The target was redox-active disulfide protein 2 from Shewanella: MLYLQGNNMKRVSVLGDCDKCKKTEEMFKDISEEMAVDLIVKKDTDPQSLVKFKVTKTPAVVIDGELVHSGSVPSRADIEEWLRD

The starting antibody Fv, with its heavy (H:) and light (L:) chains each numbered sequentially: VH: EVQLQESGPSLVKPSQTLSLTCSVTGDSITSGLWSWIRKFPGNKLEYMGYITYFGNIGYHPSLKSRISITRDTSKNQYYLQLNSVTTEDTATYYCARTAGSYWGQGTSVTVSS VL: DIVLTQSPATLSVTPGDSVSLSCRASQSIYYLLHWYQQKSHESPRLLIKYANTLVSGIPSRFSGSGSGTDFTLSINSVETEDFGMYFCQQVANHPRTFGGGTKLEIK

Predicted starting complex, target first:
């Protein structure tokens, strides 16, 4: 489904402050550019975000406000699936 | 290491179609995002469009009616076709891969009678 | 289309000077800006991605800063090989667009 450019930017938060969290952030940026998907990636280090989403193991991935993954660096295939229109 | 090389005519007459090939070595065009970019006299760069590793395309709106970007994965090549050229299409044309700093050497194309 | 305005158009310096190049976007592009260098008779070279991330193999005298609409490329102690054109590119919206460039030349 096609929306007006700039009004439907997908937002990803990577929860946690670890090396795996940094790698996850980098993967989202790189893969979204390769897929030509408009995406804002945010690293969220606030411990209250872990409580809000009931995350016990980082990295965790929140896409447009919904928790989709936690506990490991996601695979490239997982990221592609989540970013596919 | 990824290498890209443009090929095609250096002179095209107005109203004709400009056709360029980008030959890629060192990686498959079934990974990454593959672009055409041109540089006009006076050093102005224009991003013309792309084809993704899974075959989706996007074009600059000003070119959309006359541009085509296609690929042949068996040859590891992708192509630019620009129809109905005018002298304002005179530029150096580059192919480039996003997610890295890989650019072809550029090919100079003049549109002239 | 997002317009990127680079200033100054030309910057004349002596090797050893430190310089800053400006790129201003017509609307917010968050951090989604890349910086390229293009020397005479060469293809563009990516220096900085996502506003402030130095590309592997690029000298540490290059750095990037800014977000939103105002971005800066800084070169600490310019070397003779740094002379050439510098372009910013936004990757927040399609079409992706480039700035008009800044020419860095020897005084």
């Amino acid at each position: 489904m096609l929306y007006l450019q700039g009004n439907n930017m997908k937002r990803v938060s990577v929860l946690g402050d670890c090396d795996k969290c940094k790698k996850t952030e980098e993967m989202f940026k790189d893969i979204s550019e390769e897929m030509a998907v408009d995406l804002i990636v945010k690293k969220d280090t606030d411990p209250q975000s872990l409580v809000k989403f009931k995350v016990t193991k980082t990295p965790a991935v929140v896409i447009d406000g919904e928790l989709v993954h936690s506990g490991s660096v996601p695979s490239r295939a997982d990221i592609e699936e989540w970013l596919r229109d | 290491e990824v290498q890209l090389q443009e090929s095609g005519p250096s002179l095209v007459k107005p109203s004709q179609t400009l056709s360029l090939t980008c030959s890629v070595t060192g990686d498959s065009i079934t990974s990454g995002l593959w672009s055409w970019i041109r540089k006009f006299p006076g050093n102005k760069l224009e991003y013309m469009g792309y084809i993704t590793y899974f075959g989706n395309i996007g074009y600059h709106p000003s070119l959309k009616s006359r541009i085509s970007i296609t690929r042949d994965t068996s040859k590891n090549q992708y192509y630019l076709q620009l129809n109905s050229v005018t002298t304002e299409d005179t530029a150096t044309y580059y192919c480039a891969r996003t997610a890295g700093s890989y650019w072809g050497q550029g090919t100079s194309v003049t549109v002239s009678s | 289309d997002i317009v990127l305005t680079q200033s100054p158009a030309t910057l004349s310096v002596t090797p050893g000077d430190s310089v800053s190049l400006s790129c201003r976007a017509s609307q917010s592009i968050y951090y989604l800006l890349h910086w390229y260098q293009q020397k005479s008779h060469e293809s563009p070279r990516l220096l900085i991605k996502y506003a402030n991330t130095l590309v592997s193999g690029i000298p540490s005298r290059f750095s990037g800063s800014g977000s939103g609409t105002d971005f800066t490329l800084s070169i600490n102690s310019v070397e003779t090989e740094d002379f050439g054109m510098y372009f910013c590119q936004q990757v927040a919206n399609h079409p992706r667009t480039f700035g008009g460039g800044t020419k860095l030349e020897i005084k």

All structures and binding effects described here were computed, and none was measured experimentally.

## Step 1: H:Y50E and H:F54V

Two CDR-H2 edits, H:Y50E and H:F54V, gave a large predicted loss against the starting design, which remained the parent (the best design so far). H:Y50 had rested against target A36, and H:F54 against target M35. The variant could not be placed reliably on the target. Removing two aromatic rings from a nonpolar patch was the likely cause, though their effects could not be separated.

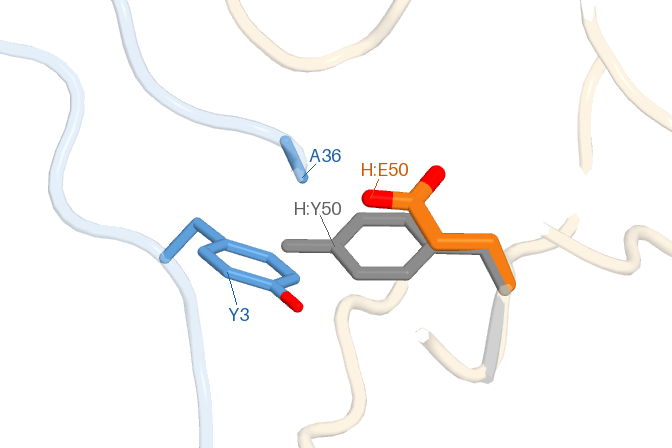
H:Y50E near target Y3 and A36, with the old side chain in gray, the new one in orange and target residues in blue. These views use one predicted model apiece and draw its polar contacts as dashes; the text goes by what most predictions agree on, which may be fewer bonds.

## Step 2: L:Y31M and L:N93S

With L:Y31M and L:N93S, the design ranked far worse than the parent. In CDR-L1, L:Y31 had lain against target K29 and hydrogen-bonded to the backbone of target V41, while L:N93 in CDR-L3 had met target Q5. The new binding geometry was uncertain. Methionine lacks tyrosine's ring and hydroxyl, but this pair alone could not show which edit mattered.

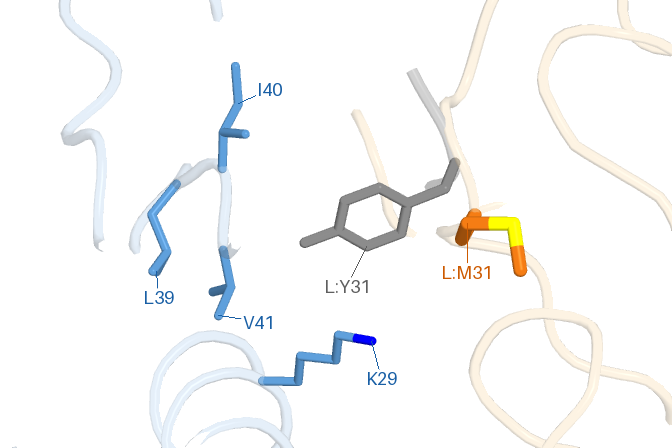
L:Y31M with target K29, L39, I40 and V41.

## Step 3: L:N93S

L:N93S alone left predicted binding essentially unchanged, and the parent was kept. The asparagine's contact with target Q5 gave way to a faint one between serine and target Y3. The Q5 contact therefore seemed dispensable, which pointed to L:Y31M as the main source of the loss in step 2.

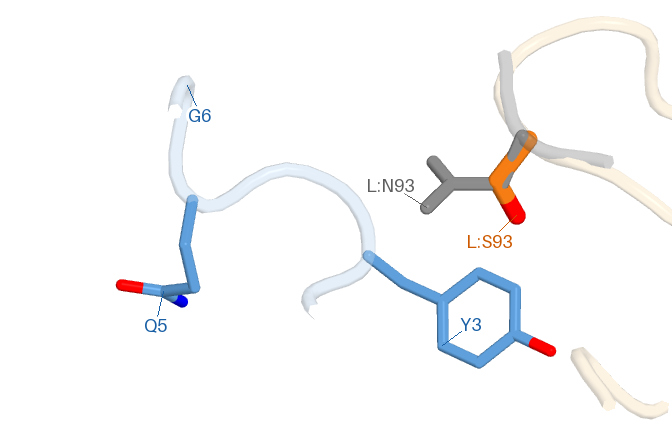
L:N93S beside target Y3, Q5 and G6.

## Step 4: H:F54Y and L:H94M

Combining H:F54Y with L:H94M improved predicted binding, and both edits entered the parent. H:Y54 kept the ring's contact with target M35 and added a hydrogen bond to that residue's backbone. L:H94 had only grazed target D38, and L:M94 made no lasting contact. Elsewhere, L:Y50 gained a hydrogen bond to target D30. Adding a hydroxyl while preserving the ring was a plausible source of the gain, although neither edit was tested alone.

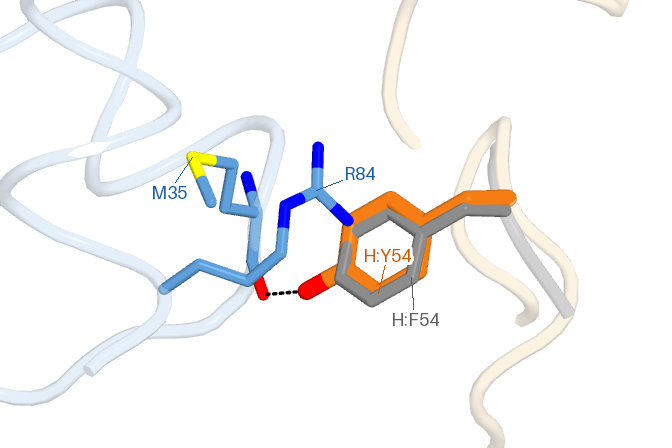
H:F54Y with target M35 and R84.

## Step 5: L:Y30R

L:Y30R made a far poorer predicted binder and was dropped. This CDR-L1 tyrosine had covered target I40, and the variant yielded no trustworthy model of the complex. A flexible, charged arginine was probably a poor substitute for a flat ring against a hydrophobic side chain.

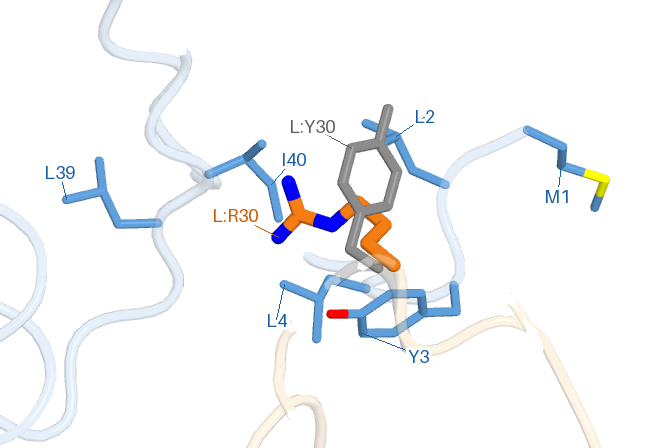
L:Y30R, overlaid on the parent's pose, near target Y3, L4, L39 and I40.

## Step 6: H:Y53L and L:L32R

H:Y53L and L:L32R together sharply reduced predicted binding, so the parent stood. H:Y53 had contacted target E34 and M35 and hydrogen-bonded to target E80; leucine kept only the M35 contact. L:R32 formed a hydrogen bond to the backbone of target L39, where L:L32 had merely brushed target I40. The binder also shifted, and H:Y54 lost its bond to the target M35 backbone. The arginine's new bond apparently could not offset the disruption in CDR-H2.

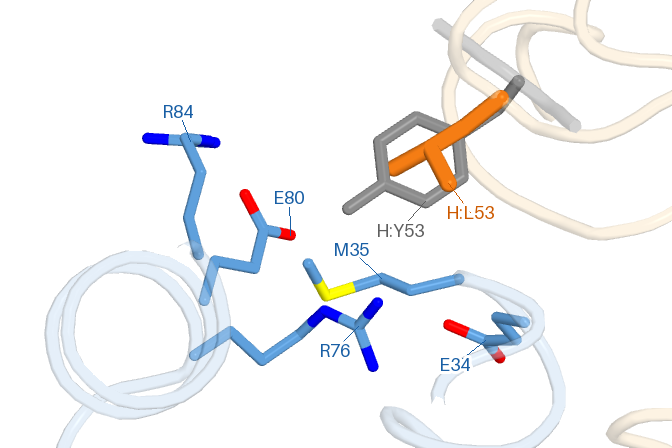
H:Y53L among target E34, M35, R76, E80 and R84.

## Step 7: H:Y54S and L:Y50S

The pair H:Y54S and L:Y50S ranked far worse and was not retained. H:Y54 had engaged target M35. L:Y50, in CDR-L2, had leaned on target K29 and hydrogen-bonded to its backbone, as well as to target D30 and E33. The variant's contacts could not be assigned with confidence. Serine keeps a hydroxyl, but presumably holds it too close to the backbone to reach the same partners.

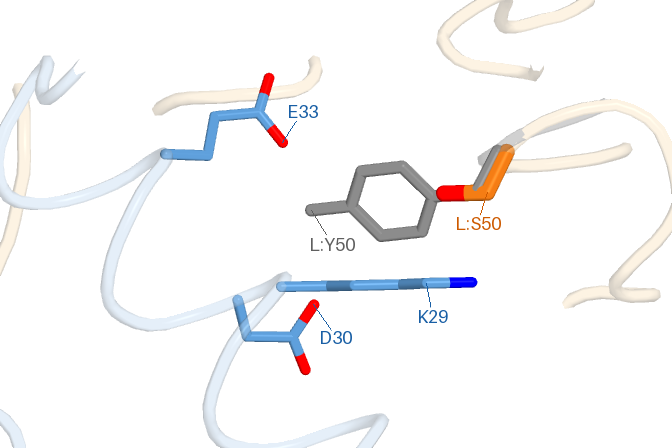
L:Y50S, overlaid on the parent's pose, with target K29, D30 and E33.

## Step 8: H:G32E

A large predicted loss followed H:G32E, and the glycine stayed. This CDR-H1 residue had sat just within reach of target E34. No dependable pose emerged for the variant. Glutamate may have been repelled by the neighboring acid, or the loop may have had little room for a side chain.

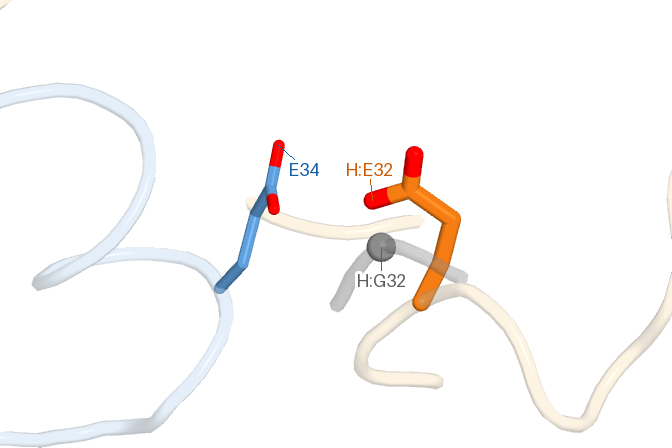
H:G32E next to target E34.

## Step 9: L:L32W

L:L32W greatly reduced predicted binding and was discarded. The leucine had made only slight contact with target I40, and with tryptophan the binder's placement became uncertain. The bulky ring may have crowded the interface, since a light contact need not mean spare room. Arginine here had also accompanied a large loss, though alongside another edit.

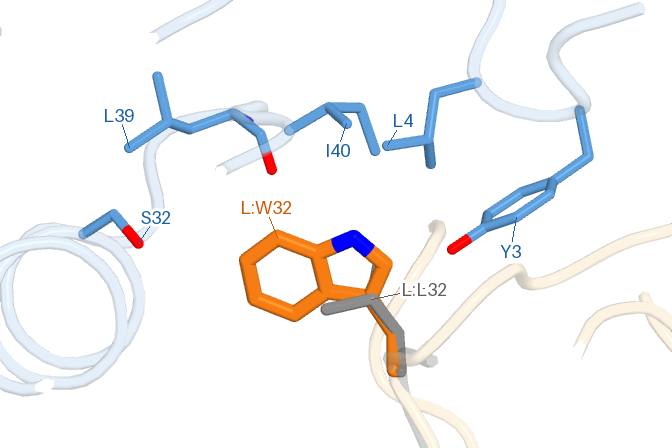
L:L32W, overlaid on the parent's pose, near target S32, L39 and I40.

## Step 10: L:Y31W

The L:Y31W variant ranked far worse than the parent, which was kept. L:Y31 had fitted against target K29 and V41 and bonded to the V41 backbone, whereas tryptophan gave no reliable arrangement. Together with steps 2 and 3, this suggested that the site needed tyrosine's particular shape and hydroxyl, beyond general hydrophobic or aromatic character.

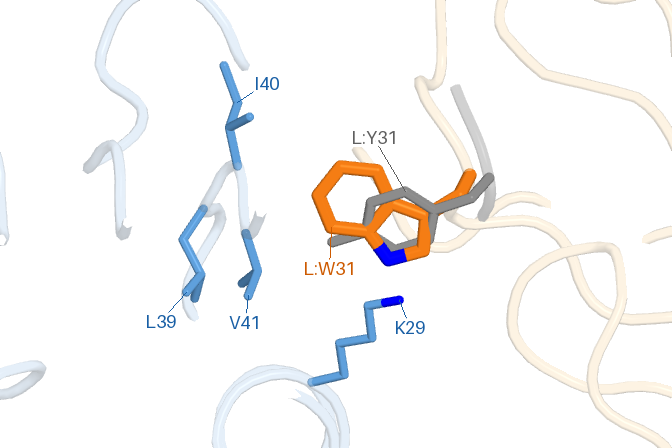
L:Y31W beside target K29, L39, I40 and V41.

## Step 11: H:A99P

H:A99P produced a predicted gain, and the variant became the parent. This CDR-H3 alanine had only skimmed target E33, but proline nestled against target D30, E33 and E34. H:L33 also gained contact with target E33. The proline ring probably filled space along the acidic helix, and it may have stiffened the loop in a suitable shape.

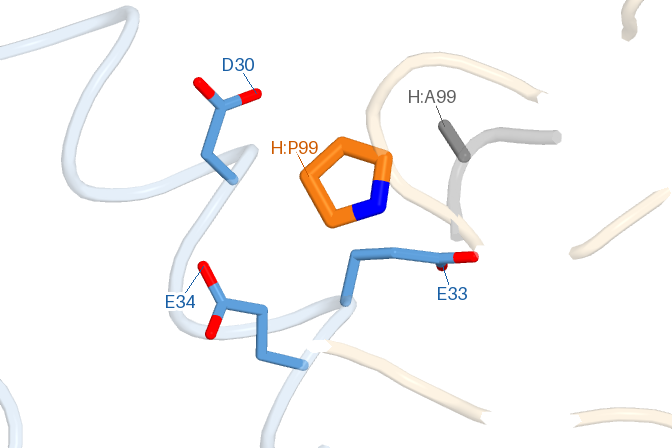
H:A99P with target D30, E33 and E34.

## Step 12: H:T98I and L:A92L

H:T98I with L:A92L made a better predicted binder, and both were carried forward. H:I98 stayed against target E33 but gave up threonine's hydrogen bond to it. L:L92, like the alanine before it, scarcely reached target M9 and D38.

Nearby, L:R96 gained contact with target E33 as H:L33 and H:P99 lost theirs, and L:L32 ceased to press against target I40. Bringing an arginine against the glutamate may have helped, but these mixed changes did not clearly explain the gain or single out either edit.

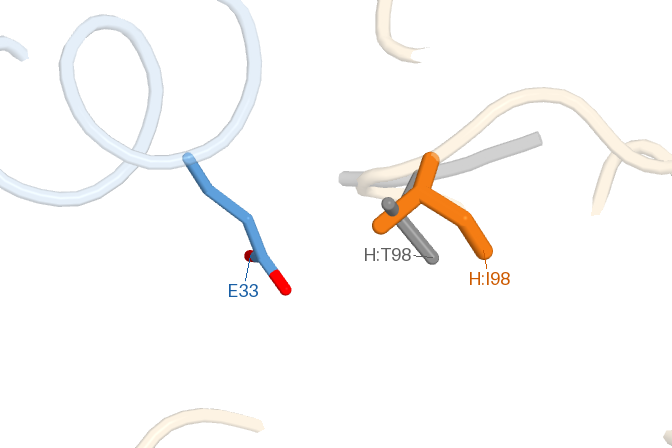
H:T98I beside target E33.

## Step 13: H:Y54S

Predicted binding was reduced by H:Y54S alone, so tyrosine remained. Serine made no consistent target contact, giving up both the packing and the backbone bond at target M35. Also lost were the H:T52 contact with target M35, the H:Y53 bond to target E80 and the H:G32 backbone bond to target E34. The ring thus seemed to support its neighbors. The larger loss in step 7 suggested that L:Y50 mattered too, although the parents differed.

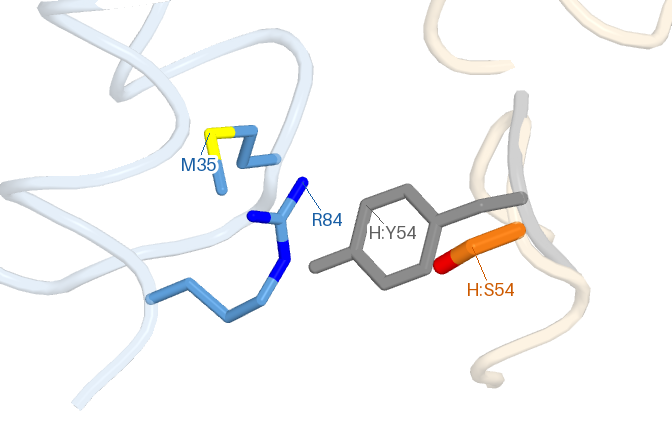
H:Y54S near target M35 and R84.

## Step 14: H:P99A and H:S101R

The reversion H:P99A, paired with H:S101R, brought a large predicted loss and was rejected. Proline's contacts with target D30 and E34 shrank to a marginal one with target E33, and neither residue at H:101 engaged the target steadily. H:I98 gained contact with target E34, but H:G32 lost its bond there, H:T52 left target M35 and L:R96 left target E33. The result agreed with step 11, though an indirect effect of the new arginine remained possible.

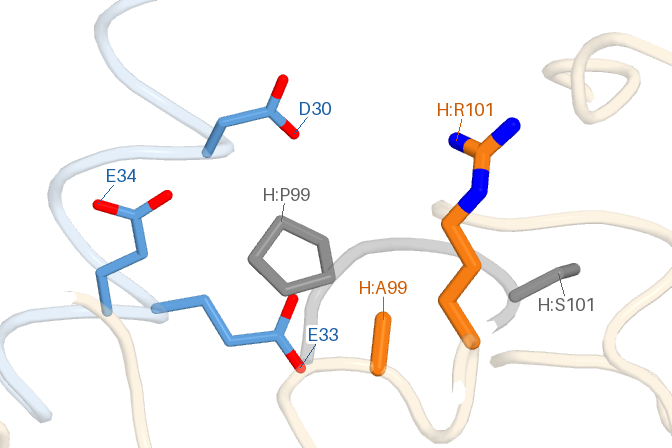
H:P99A and H:S101R with target D30, E33 and E34.

## Step 15: H:L33R and L:Q27L

With H:L33R and L:Q27L, the design ranked worse, leaving the parent in place. H:R33 kept leucine's contact with target E34, reached target A36 and hydrogen-bonded to the backbone of target E33. However, L:R96 lost its contact with that glutamate. L:27 had no stable target contact before or after. The two arginines may have competed around target E33, although an effect of L:Q27L could not be excluded.

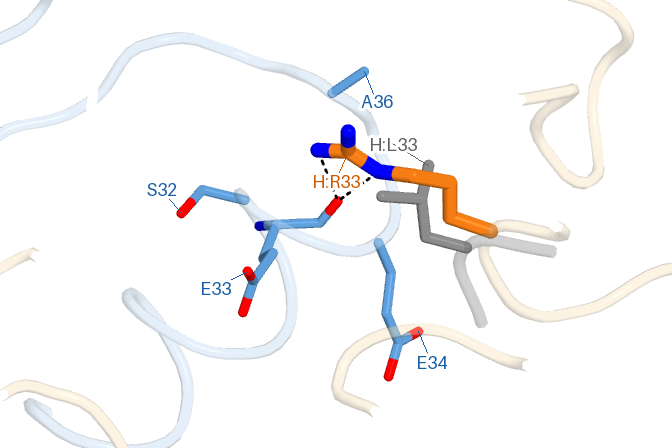
H:L33R among target S32, E33, E34 and A36.

## Step 16: H:G32K and H:R97I

H:G32K and H:R97I yielded a much poorer predicted binder, and neither was kept. The glycine's backbone bond to target E34 became a glancing contact from lysine, and H:I97 lost the arginine's faint touch on the same residue. H:Y53 also disengaged from target E34, M35 and E80. Both charges at H:32 had now accompanied large losses, so limited space or backbone shape seemed a likelier cause than charge, though H:R97I may have contributed.

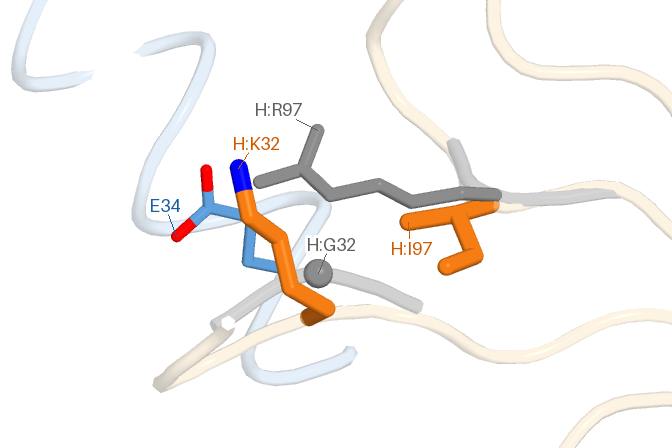
H:G32K and H:R97I near target E34.

## The final design and the target's preferences

The best design came from step 12 and ranked far better than the start. It carried H:F54Y, H:T98I, H:A99P, L:A92L and L:H94M, and its interface was predicted with confidence.

Its sequence was: VH: EVQLQESGPSLVKPSQTLSLTCSVTGDSITSGLWSWIRKFPGNKLEYMGYITYYGNIGYHPSLKSRISITRDTSKNQYYLQLNSVTTEDTATYYCARIPGSYWGQGTSVTVSS VL: DIVLTQSPATLSVTPGDSVSLSCRASQSIYYLLHWYQQKSHESPRLLIKYANTLVSGIPSRFSGSGSGTDFTLSINSVETEDFGMYFCQQVLNMPRTFGGGTKLEIK

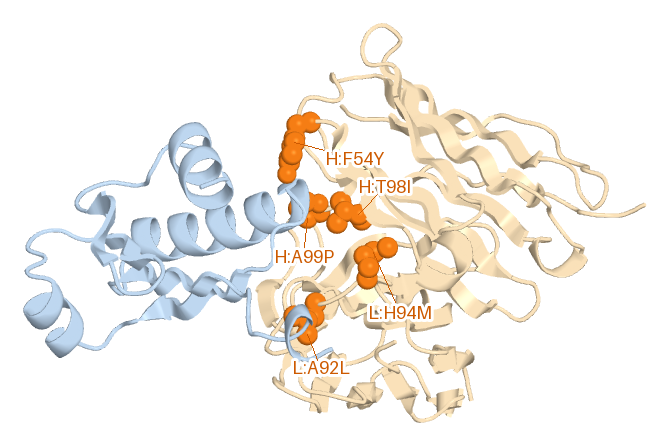
The final complex, with the target in pale blue, the binder in pale orange and side chains that differ from the start as orange spheres.

The predictions favored an interface built on tyrosines, whose rings cover surface while their hydroxyls can form hydrogen bonds. H:Y53 and H:Y54 flanked target M35, bonding to target E80 and the M35 backbone respectively, while H:Y50 covered target A36. L:Y30 and L:Y31 held the target strand at I40 and V41, and L:Y50 spanned target K29, D30 and E33.

Along the acidic helix, the models favored glycine at H:32, proline at H:99 and nonpolar side chains at H:33 and H:98, though the last two were tested only in paired edits. Polar partners came from residues present from the start. L:H34 hydrogen-bonded to target E33, L:R96 formed a salt bridge with it, and the framework residue L:K49 formed salt bridges with target E26 and D30. L:93 tolerated serine, and the separate value of L:L92 and L:M94 remained unknown.

The predictions argued against replacing the interface tyrosines, enlarging H:G32 or L:L32, or adding positive charge simply because the target surface was acidic. Every variant with a new arginine or lysine ranked worse, even those that gained a hydrogen bond. The favored designs made modest changes that kept the tyrosine contacts intact.